The binder covers a broad surface of an FTP domain-containing protein from Hymenobacter glacialis: a stretch of beta strands and neighbouring loops, where aromatic and aliphatic side chains lie among several arginines. The binder is a 92-residue miniprotein that meets this surface with a helix, strands and loops.

Target sequence: MKILHPAIALLTLLTSLSGCAKVDGPTPDGDKSCLEKQEVPVSAHSISANEKATVDQLFTANGIDKRNFRYIRYSRGELKTYYPPYATFDEQVVRVEEYANGIRVFTGQLIFLFRNGAFSSRTGSASEAFSLDATPNATPESIGVVFRAALKEYGDPGPQPCVVVEFGYYNLNAGTGNAPERLVKAWKASRKGSEYPFAYVEDREGKLIYYDNGIRTFR

Starting binder: MSEKERQARAIVEELIRLLKEHEGIDADLEEAEVLDFQQSDDPDIRFLKVILIDLSTDEEDEYEVFAEVREEDGKLKIAVSRLQIPDRPRSS

Computed backbone of the complex, before any changes:
């Protein structure tokens, strides 16, 4: 019974990981890390219903397949050229997050531009269908450890933050010209309620891919 | 400084010059904050999102600028699609 009691307590903690990761006692305290696993479905758009209707219409009118796009931002305004011939266009801009196999492609953040209702250009390329599964190798806890270490190394560690982690895909060759797509399973980690800082962590070995503190200057 | 950072710096420098000429905005390159810099599906077009501080007023207002950048014959051709002053509760 002696050894079995400690092992049972550990197994109980592990078996409730998905359900009790957020609440392991009455309140979080300073000796515990706050960790939440986030799952955001493709249908959980971040724009208003009226904006969504407009984007749906724009995509459909321009033959753009929208099935795997989560709409993040819509804006409309004037595009004004600062070079001859000087012109003004009615421009609409749509930012989306790309999904594959029901999970996010973190490097698949696309911007679509429309001039006078017609598709003009897009950032990035949609990812192709893959043989990668949607089953994590790492645990949310192990990803949280990596992110907290990165906070300490690259930023102000401050008080222990609540960390939010999300499982997805990451293209290791994103932003590399003509390089073939190289998707891996990965995690995004960030502080709860904050856009920055955040990190991407590779799933299989828990290696930090990228850390972004949101500060960009030319000094 | 990386090559991507050098390219972004050159574009922001030209954007600041054009904003002064066309909009009367006086911004400092060294205080510029590039939020996004991406290649479009057209190899000649890039997109830039930058925060600039307008130094022409005591309030030092921030502008969010979204720009479409085309390079033709070694020249930068910039079009601006968003030039916004953030909402401000004060003016005293």
């Amino acid at each position: 019974m002696k050894i079995l009691h400690p092992a049972i307590a550990l197994l109980t903690l592990l078996t409730s990981l998905s359900g009790c990761a957020k609440v392991d006692g009455p309140t979080p305290d300073g000796d515990k890390s706050c960790l939440e696993k986030q799952e955001v479905p493709v249908s959980a758009h971040s724009i208003s219903a009226n904006e969504k209707a407009t984007v749906d219409q724009l995509f459909t009118a321009n033959g753009i397949d929208k099935r795997n796009f989560r709409y993040i931002r819509y804006s409309r305004g004037e595009l004004k050229t600062y070079y001859p011939p000087y012109a003004t266009f009615d421009e609409q801009v749509v930012r989306v997050e790309e999904y594959a196999n029901g999970i996010r492609v973190f490097t698949g953040q696309l911007i679509f531009l429309f001039r006078n209702g017609a598709f003009s250009s897009r950032t990035g390329s949609a990812s192709e269908a893959f043989s990668l599964d949607a089953t994590p190798n790492a645990t949310p806890e192990s990803i949280g450890v990596v992110f907290r270490a990165a906070l300490k190394e690259y930023g102000d560690p401050g008080p222990q933050p609540c960390v939010v982690v999300e499982f997805g895909y990451y293209n290791l060759n994103a932003g590399t010209g003509n390089a073939p797509e190289r998707l891996v399973k990965a995690w995004k980690a960030s502080r709860k309620g904050s856009e920055y800082p955040f990190a991407y962590v590779e799933d299989r070995e828990g290696k930090l891919i990228y850390y972004d503190n949101g500060i960009r200057t030319f000094r | 400084m990386s090559e991507k950072e050098r390219q972004a710096r050159a574009i922001v420098e030209e954007l600041i010059r054009l904003l002064k000429e066309h909009e009367g905005i006086d911004a400092d390159l060294e205080e510029a904050e590039v939020l996004d810099f991406q290649q479009s599906d057209d190899p000649d077009i890039r997109f830039l999102k930058v925060i600039l501080i307008d130094l022409s007023t005591d309030e030092e207002d921030e502008y969010e600028v979204f720009a479409e950048v085309r390079e033709e014959d070694g020249k930068l051709k910039i079009a601006v699609s968003r030039l916004q002053i953030p909402d401000r509760p004060r003016s005293s």

Every structure here is computed, and every statement about binding comes from a prediction rather than a measurement. Each mutant carries one binder edit and is compared with the working design, the best version so far.

## Position 5

What happens when E5L puts leucine in place of a glutamate in the binder's first helix?

Result: The mutant scores far above the starting binder and becomes the working design. Glu5 only grazes the target's Phe218, whereas Leu5 packs against it and Arg216. The binder's Met1 also reaches Phe218, and its Phe47 gains the target's Ile111. A nonpolar side chain probably covers the aromatic ring better than a carboxylate, which prefers water.

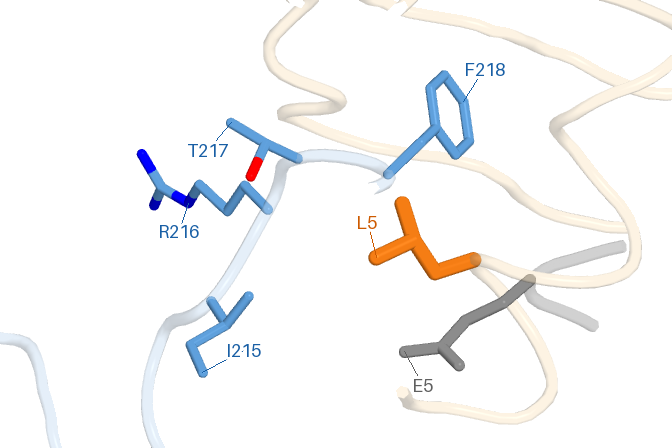
E5L beside target Arg216, Thr217 and Phe218, with the old side chain gray, the new one orange and target residues blue. Throughout, dashed lines are the polar contacts of just the one model drawn; the text goes by what most predictions agree on, which may be fewer bonds.

## Position 47

F47Y adds a hydroxyl to a ring on the binder's second strand. How does it fare?

Result: It ranks level with the working design, so Phe47 stays. Tyr47 keeps the target's Leu113 and Thr123 and hydrogen-bonds to Ser121, but loses Ile111 and Arg122. The binder's Phe66 also leaves Ile111. The polar gain may simply offset the lost packing.

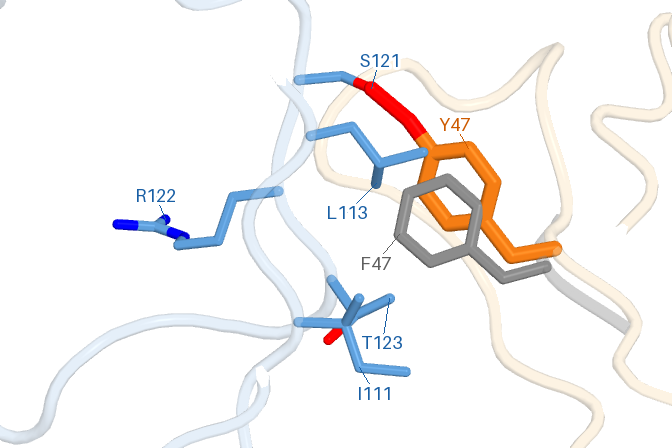
F47Y with target Ile111, Leu113, Ser121, Arg122 and Thr123.

## Position 40

What does S40Y, a much larger side chain in a binder loop, do?

Result: It comes out behind in the prediction and is dropped. Ser40 hardly meets the target, while Tyr40 lies against its Leu113, Ser121, Arg122 and Thr123. However, the binder's Phe47 loses Leu113 and Arg122, and Phe66 loses Val93. The new ring seems to compete for surface already well covered.

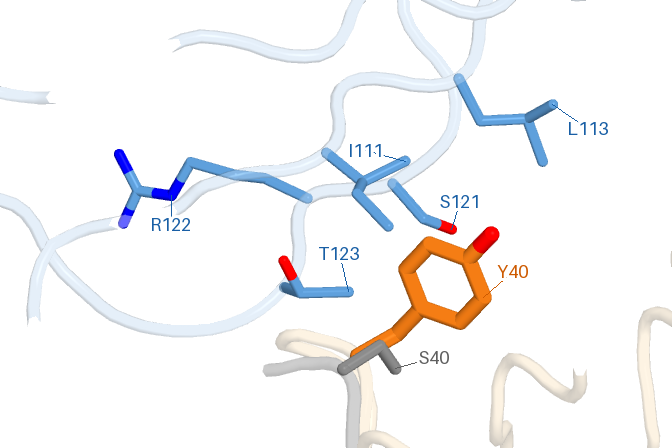
S40Y with target Leu113, Ser121, Arg122 and Thr123.

## Position 18

How does L18E, which brings a charge into the first helix, compare?

Result: The prediction is essentially unchanged, and Leu18 is retained. Either side chain rests against the target's Tyr82, perhaps because glutamate's methylene groups can supply the modest packing needed here.

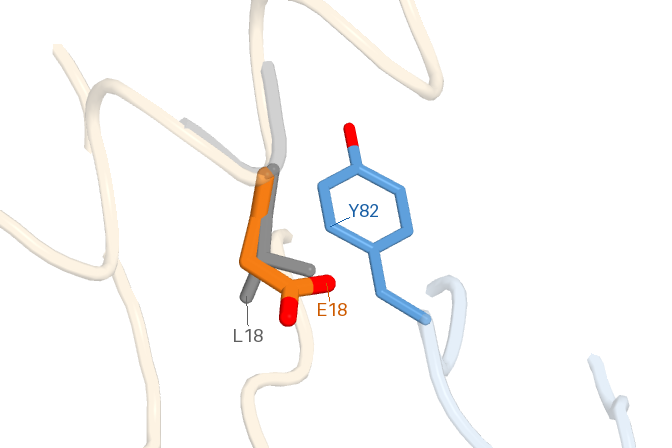
L18E next to target Tyr82.

## Position 32

A32R swaps a small loop residue for a long, positive one. What follows?

Result: The edit is predicted to weaken binding greatly and is discarded. Ala32 lightly brushes the target's Arg216, Thr217 and Phe218, and Arg32 only skims Ile215 and Arg216. The binder's Met1 and Val12 lose Phe218, and Leu5 loses Arg216. Bulk and positive charge near a target arginine plausibly unseat this whole patch.

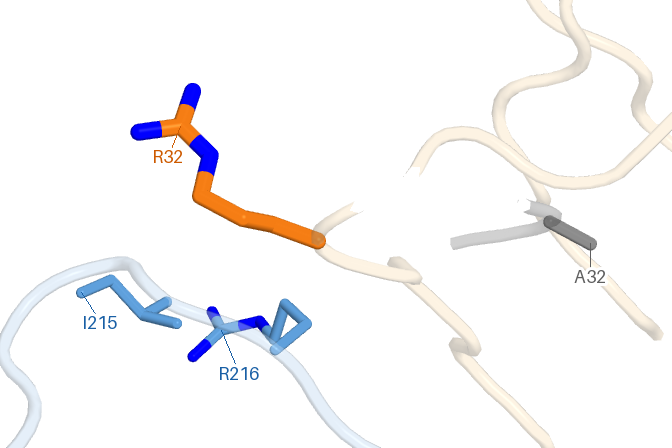
A32R near target Ile215 and Arg216.

## Position 23

Where does E23L, a glutamate-to-leucine edit late in the first helix, rank?

Result: It ranks lower, so Glu23 remains. Glutamate both packs against the target's Tyr82 and hydrogen-bonds to it, while leucine scarcely reaches it. The binder's Leu19 also loses Tyr82, and its Glu64 loses a salt bridge to the target's Arg73. Unlike position 5, this site appears to need a polar partner.

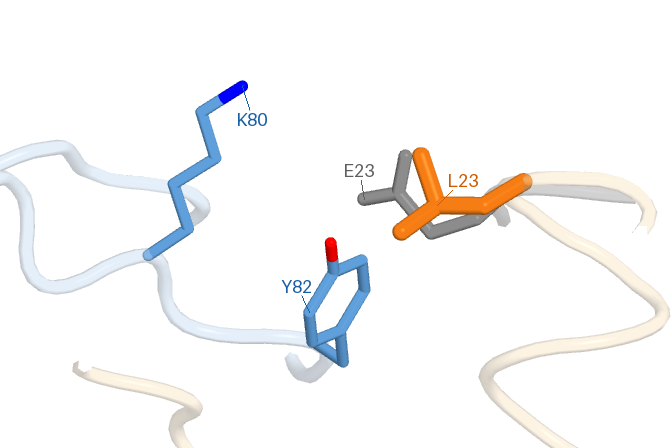
E23L with target Lys80 and Tyr82.

## Position 49

What is the effect of K49D, a charge reversal on the second strand?

Result: It is predicted to strengthen binding, and this mutant, carrying E5L and K49D, becomes the working design. Lys49 sits near the target's similarly charged Arg73, whereas Asp49 forms a salt bridge with the target's Arg95. Relieved repulsion and new attraction probably both contribute.

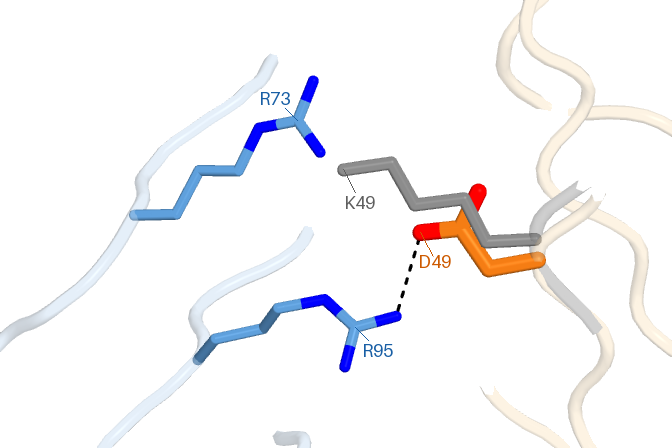
K49D with target Arg73 and Arg95.

## Position 9

R9K exchanges one positive residue for another in the first helix. Does the score move?

Result: It barely moves, and Arg9 stays. Both side chains lie against the target's Phe218, suggesting that a long carbon stem serves whichever group ends it. New contacts elsewhere, including a salt bridge from binder Asp49 to target Arg73, bring no clear advantage.

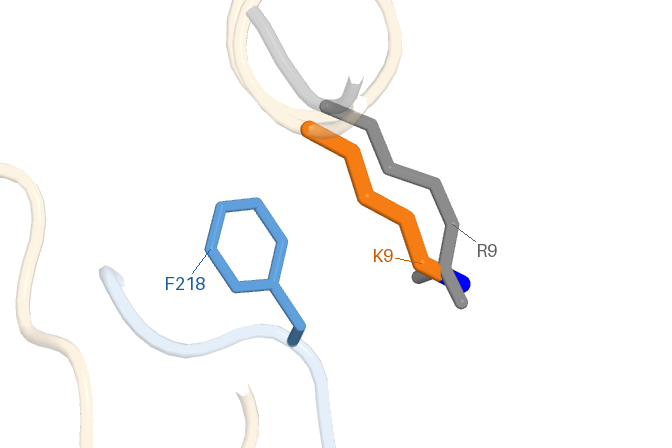
R9K beside target Phe218.

## Position 79

How does A79P, a proline in the binder's fourth strand, score?

Result: It scores below the working design and is set aside. Pro79 keeps alanine's contacts with the target's Leu79 and Thr81 and adds Tyr83. Yet the binder's Leu19 loses Tyr82, His22 loses Tyr86, and Gln38 loses its hydrogen bond to Thr123. This strand pairs with the target's backbone, so proline's rigid ring may distort it and shift the binder.

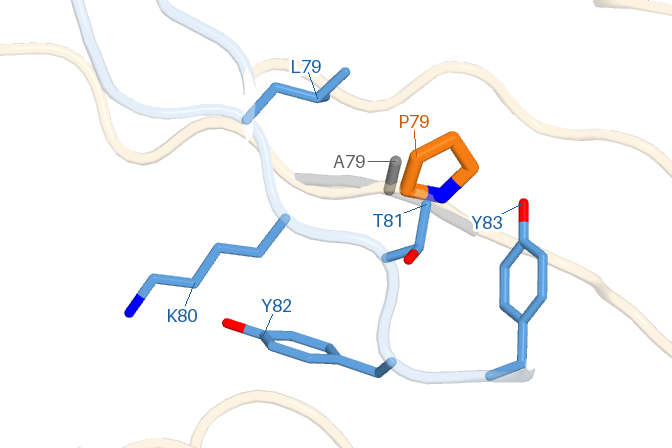
A79P with target Leu79, Thr81, Tyr82 and Tyr83.

## Position 33

What comes of E33A, which trims a side chain on the first strand?

Result: The two designs rank about equally, and Glu33 is kept. Glutamate packs against the target's Arg216 and forms a salt bridge with it, while alanine makes only glancing contact. The bridge evidently adds little, possibly because water competes for both charges.

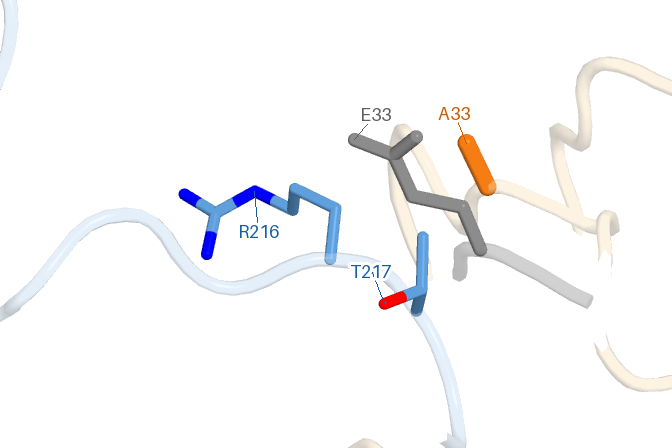
E33A near target Arg216 and Thr217.

## Position 41

D41R reverses a charge in a binder loop. Which way does the prediction go?

Result: It comes out neither ahead nor behind, leaving Asp41 in place. Both residues make a backbone hydrogen bond with the target's Arg122. Arg41 brings like charge near that arginine but also hydrogen-bonds to the backbone of Gly124 and Ser125, while the binder's Phe47 loses Ser121 and Arg122. These effects may cancel.

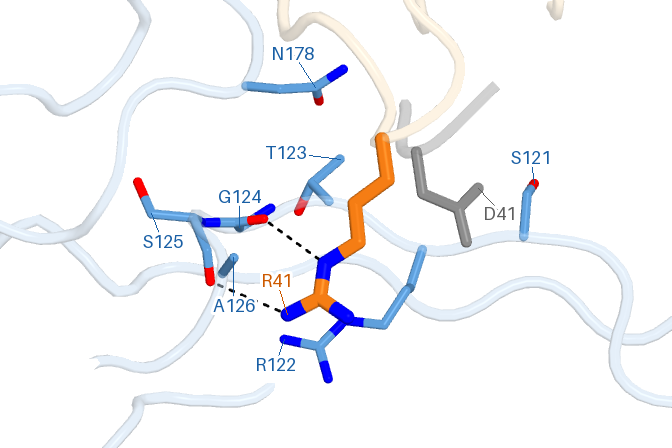
D41R with target Ser121, Arg122, Gly124 and Ser125.

## Position 78

How does I78V, a slightly shorter side chain on the fourth strand, perform?

Result: It scores much like the working design, which keeps Ile78. The hydrogen bond to the target's Tyr82 runs from backbone to backbone, and valine, also well suited to strands, preserves it.

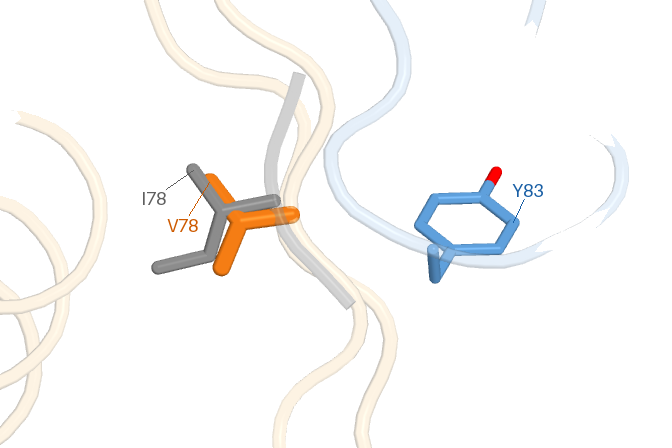
I78V near target Tyr83.

## Position 92

What does S92P do at the binder's last residue?

Result: The ranking holds steady, and the edit is not adopted. Neither serine nor proline makes lasting contact with the target, which fits the lack of effect.

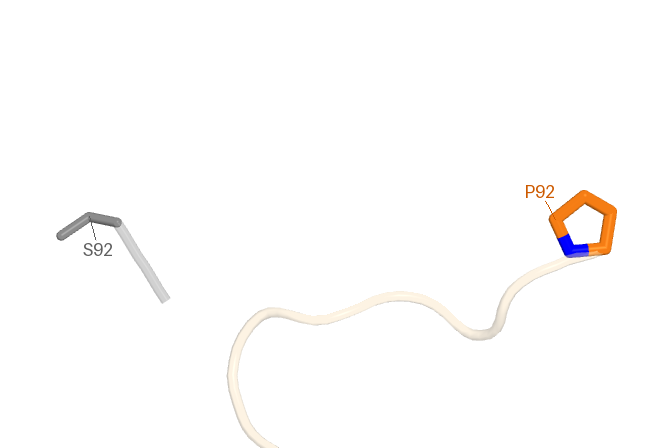
S92P, with no target residue close enough to draw.

## Position 68

E68Q replaces an acid with an amide on the third strand. What is the outcome?

Result: Predicted binding is about the same, so Glu68 stays. Glutamate bridges to the target's Arg115 but sits near its negative Glu91. Glutamine hydrogen-bonds to both and still packs against Leu113. Giving up an attraction along with a repulsion looks like an even trade.

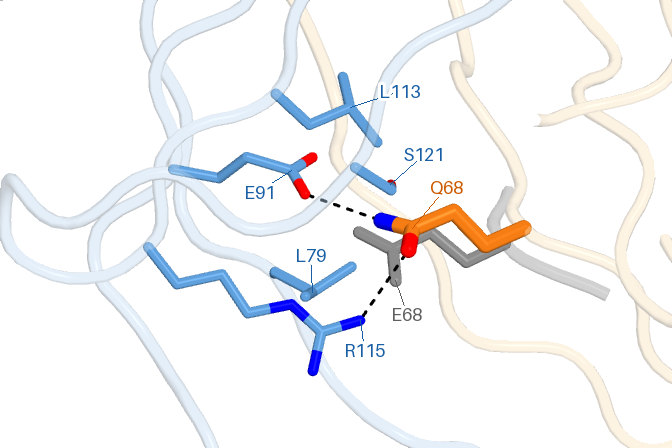
E68Q with target Glu91, Leu113 and Arg115.

## Position 77

Where does K77E, a charge reversal on the fourth strand, land?

Result: It roughly ties with the working design and is not carried forward. Lysine and glutamate both lean on the target's Tyr83, so the carbon stem seems to matter more than the charge.

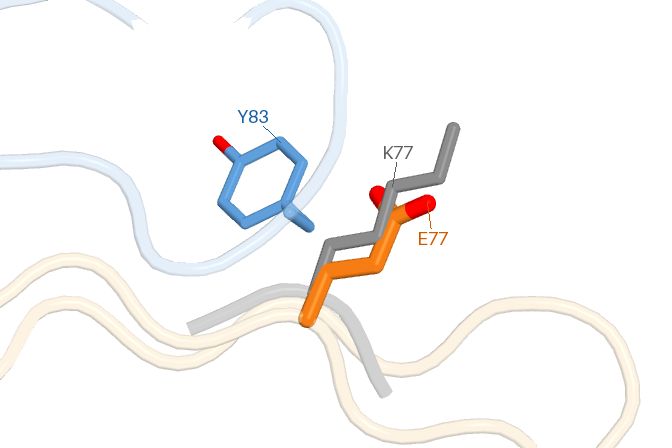
K77E beside target Tyr83.

## Position 87

How does D87E, which lengthens an acid in the binder's tail, compare?

Result: The score shows no clear change, and Asp87 remains. Neither acid engages the target steadily, so the extra methylene has little to act on.

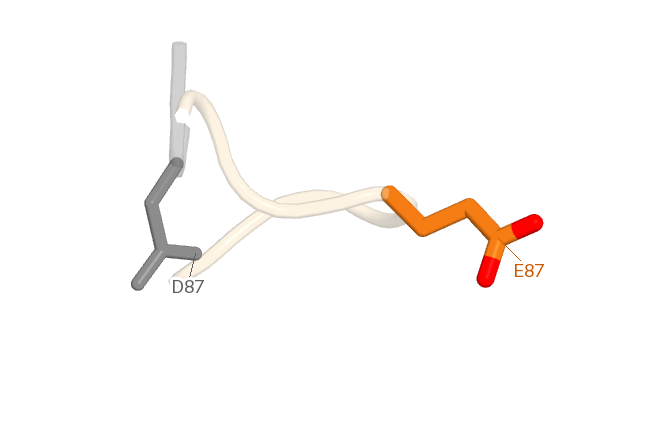
D87E, with no target residue near enough to show.

## The final design

The best design carries E5L and K49D and ranks far higher than the starting binder, with a confidently predicted interface.

Final binder: MSEKLRQARAIVEELIRLLKEHEGIDADLEEAEVLDFQQSDDPDIRFLDVILIDLSTDEEDEYEVFAEVREEDGKLKIAVSRLQIPDRPRSS

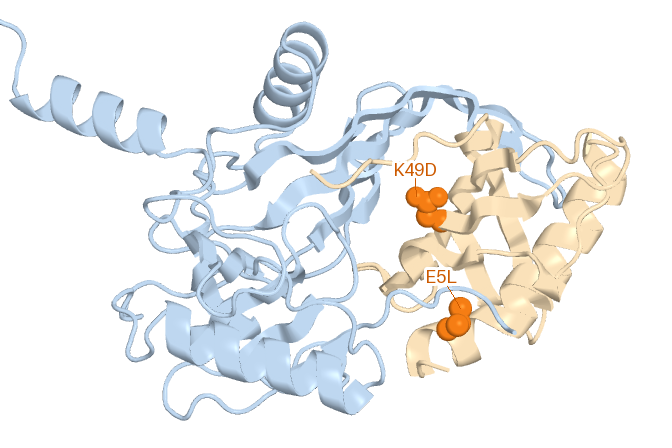
The final complex, with the target pale blue, the binder pale orange and the E5L and K49D side chains as orange spheres.

The predictions favor nonpolar cover for the target's Phe218, supplied by the binder's Leu5 together with Met1, Arg9, Val12, Leu29 and Val34. They also favor an acid at binder position 49, facing the target's Arg73 and Arg95. Around the target's Tyr82, they prefer hydrogen-bonding Glu23 to leucine, while binder positions 18 and 77 nearby tolerate glutamate.

In the modelled complex, the binder's Phe47 and Phe66 cover the target's Ile111 and Leu113, and the backbone at binder positions 78 and 80 pairs with the target's Tyr82 and Lys80. The predictions argue against proline at position 79 in that strand, a bulky ring at 40 and arginine at 32. Each of these edits costs established contacts elsewhere, so a new side chain is best judged by its effect on the whole interface.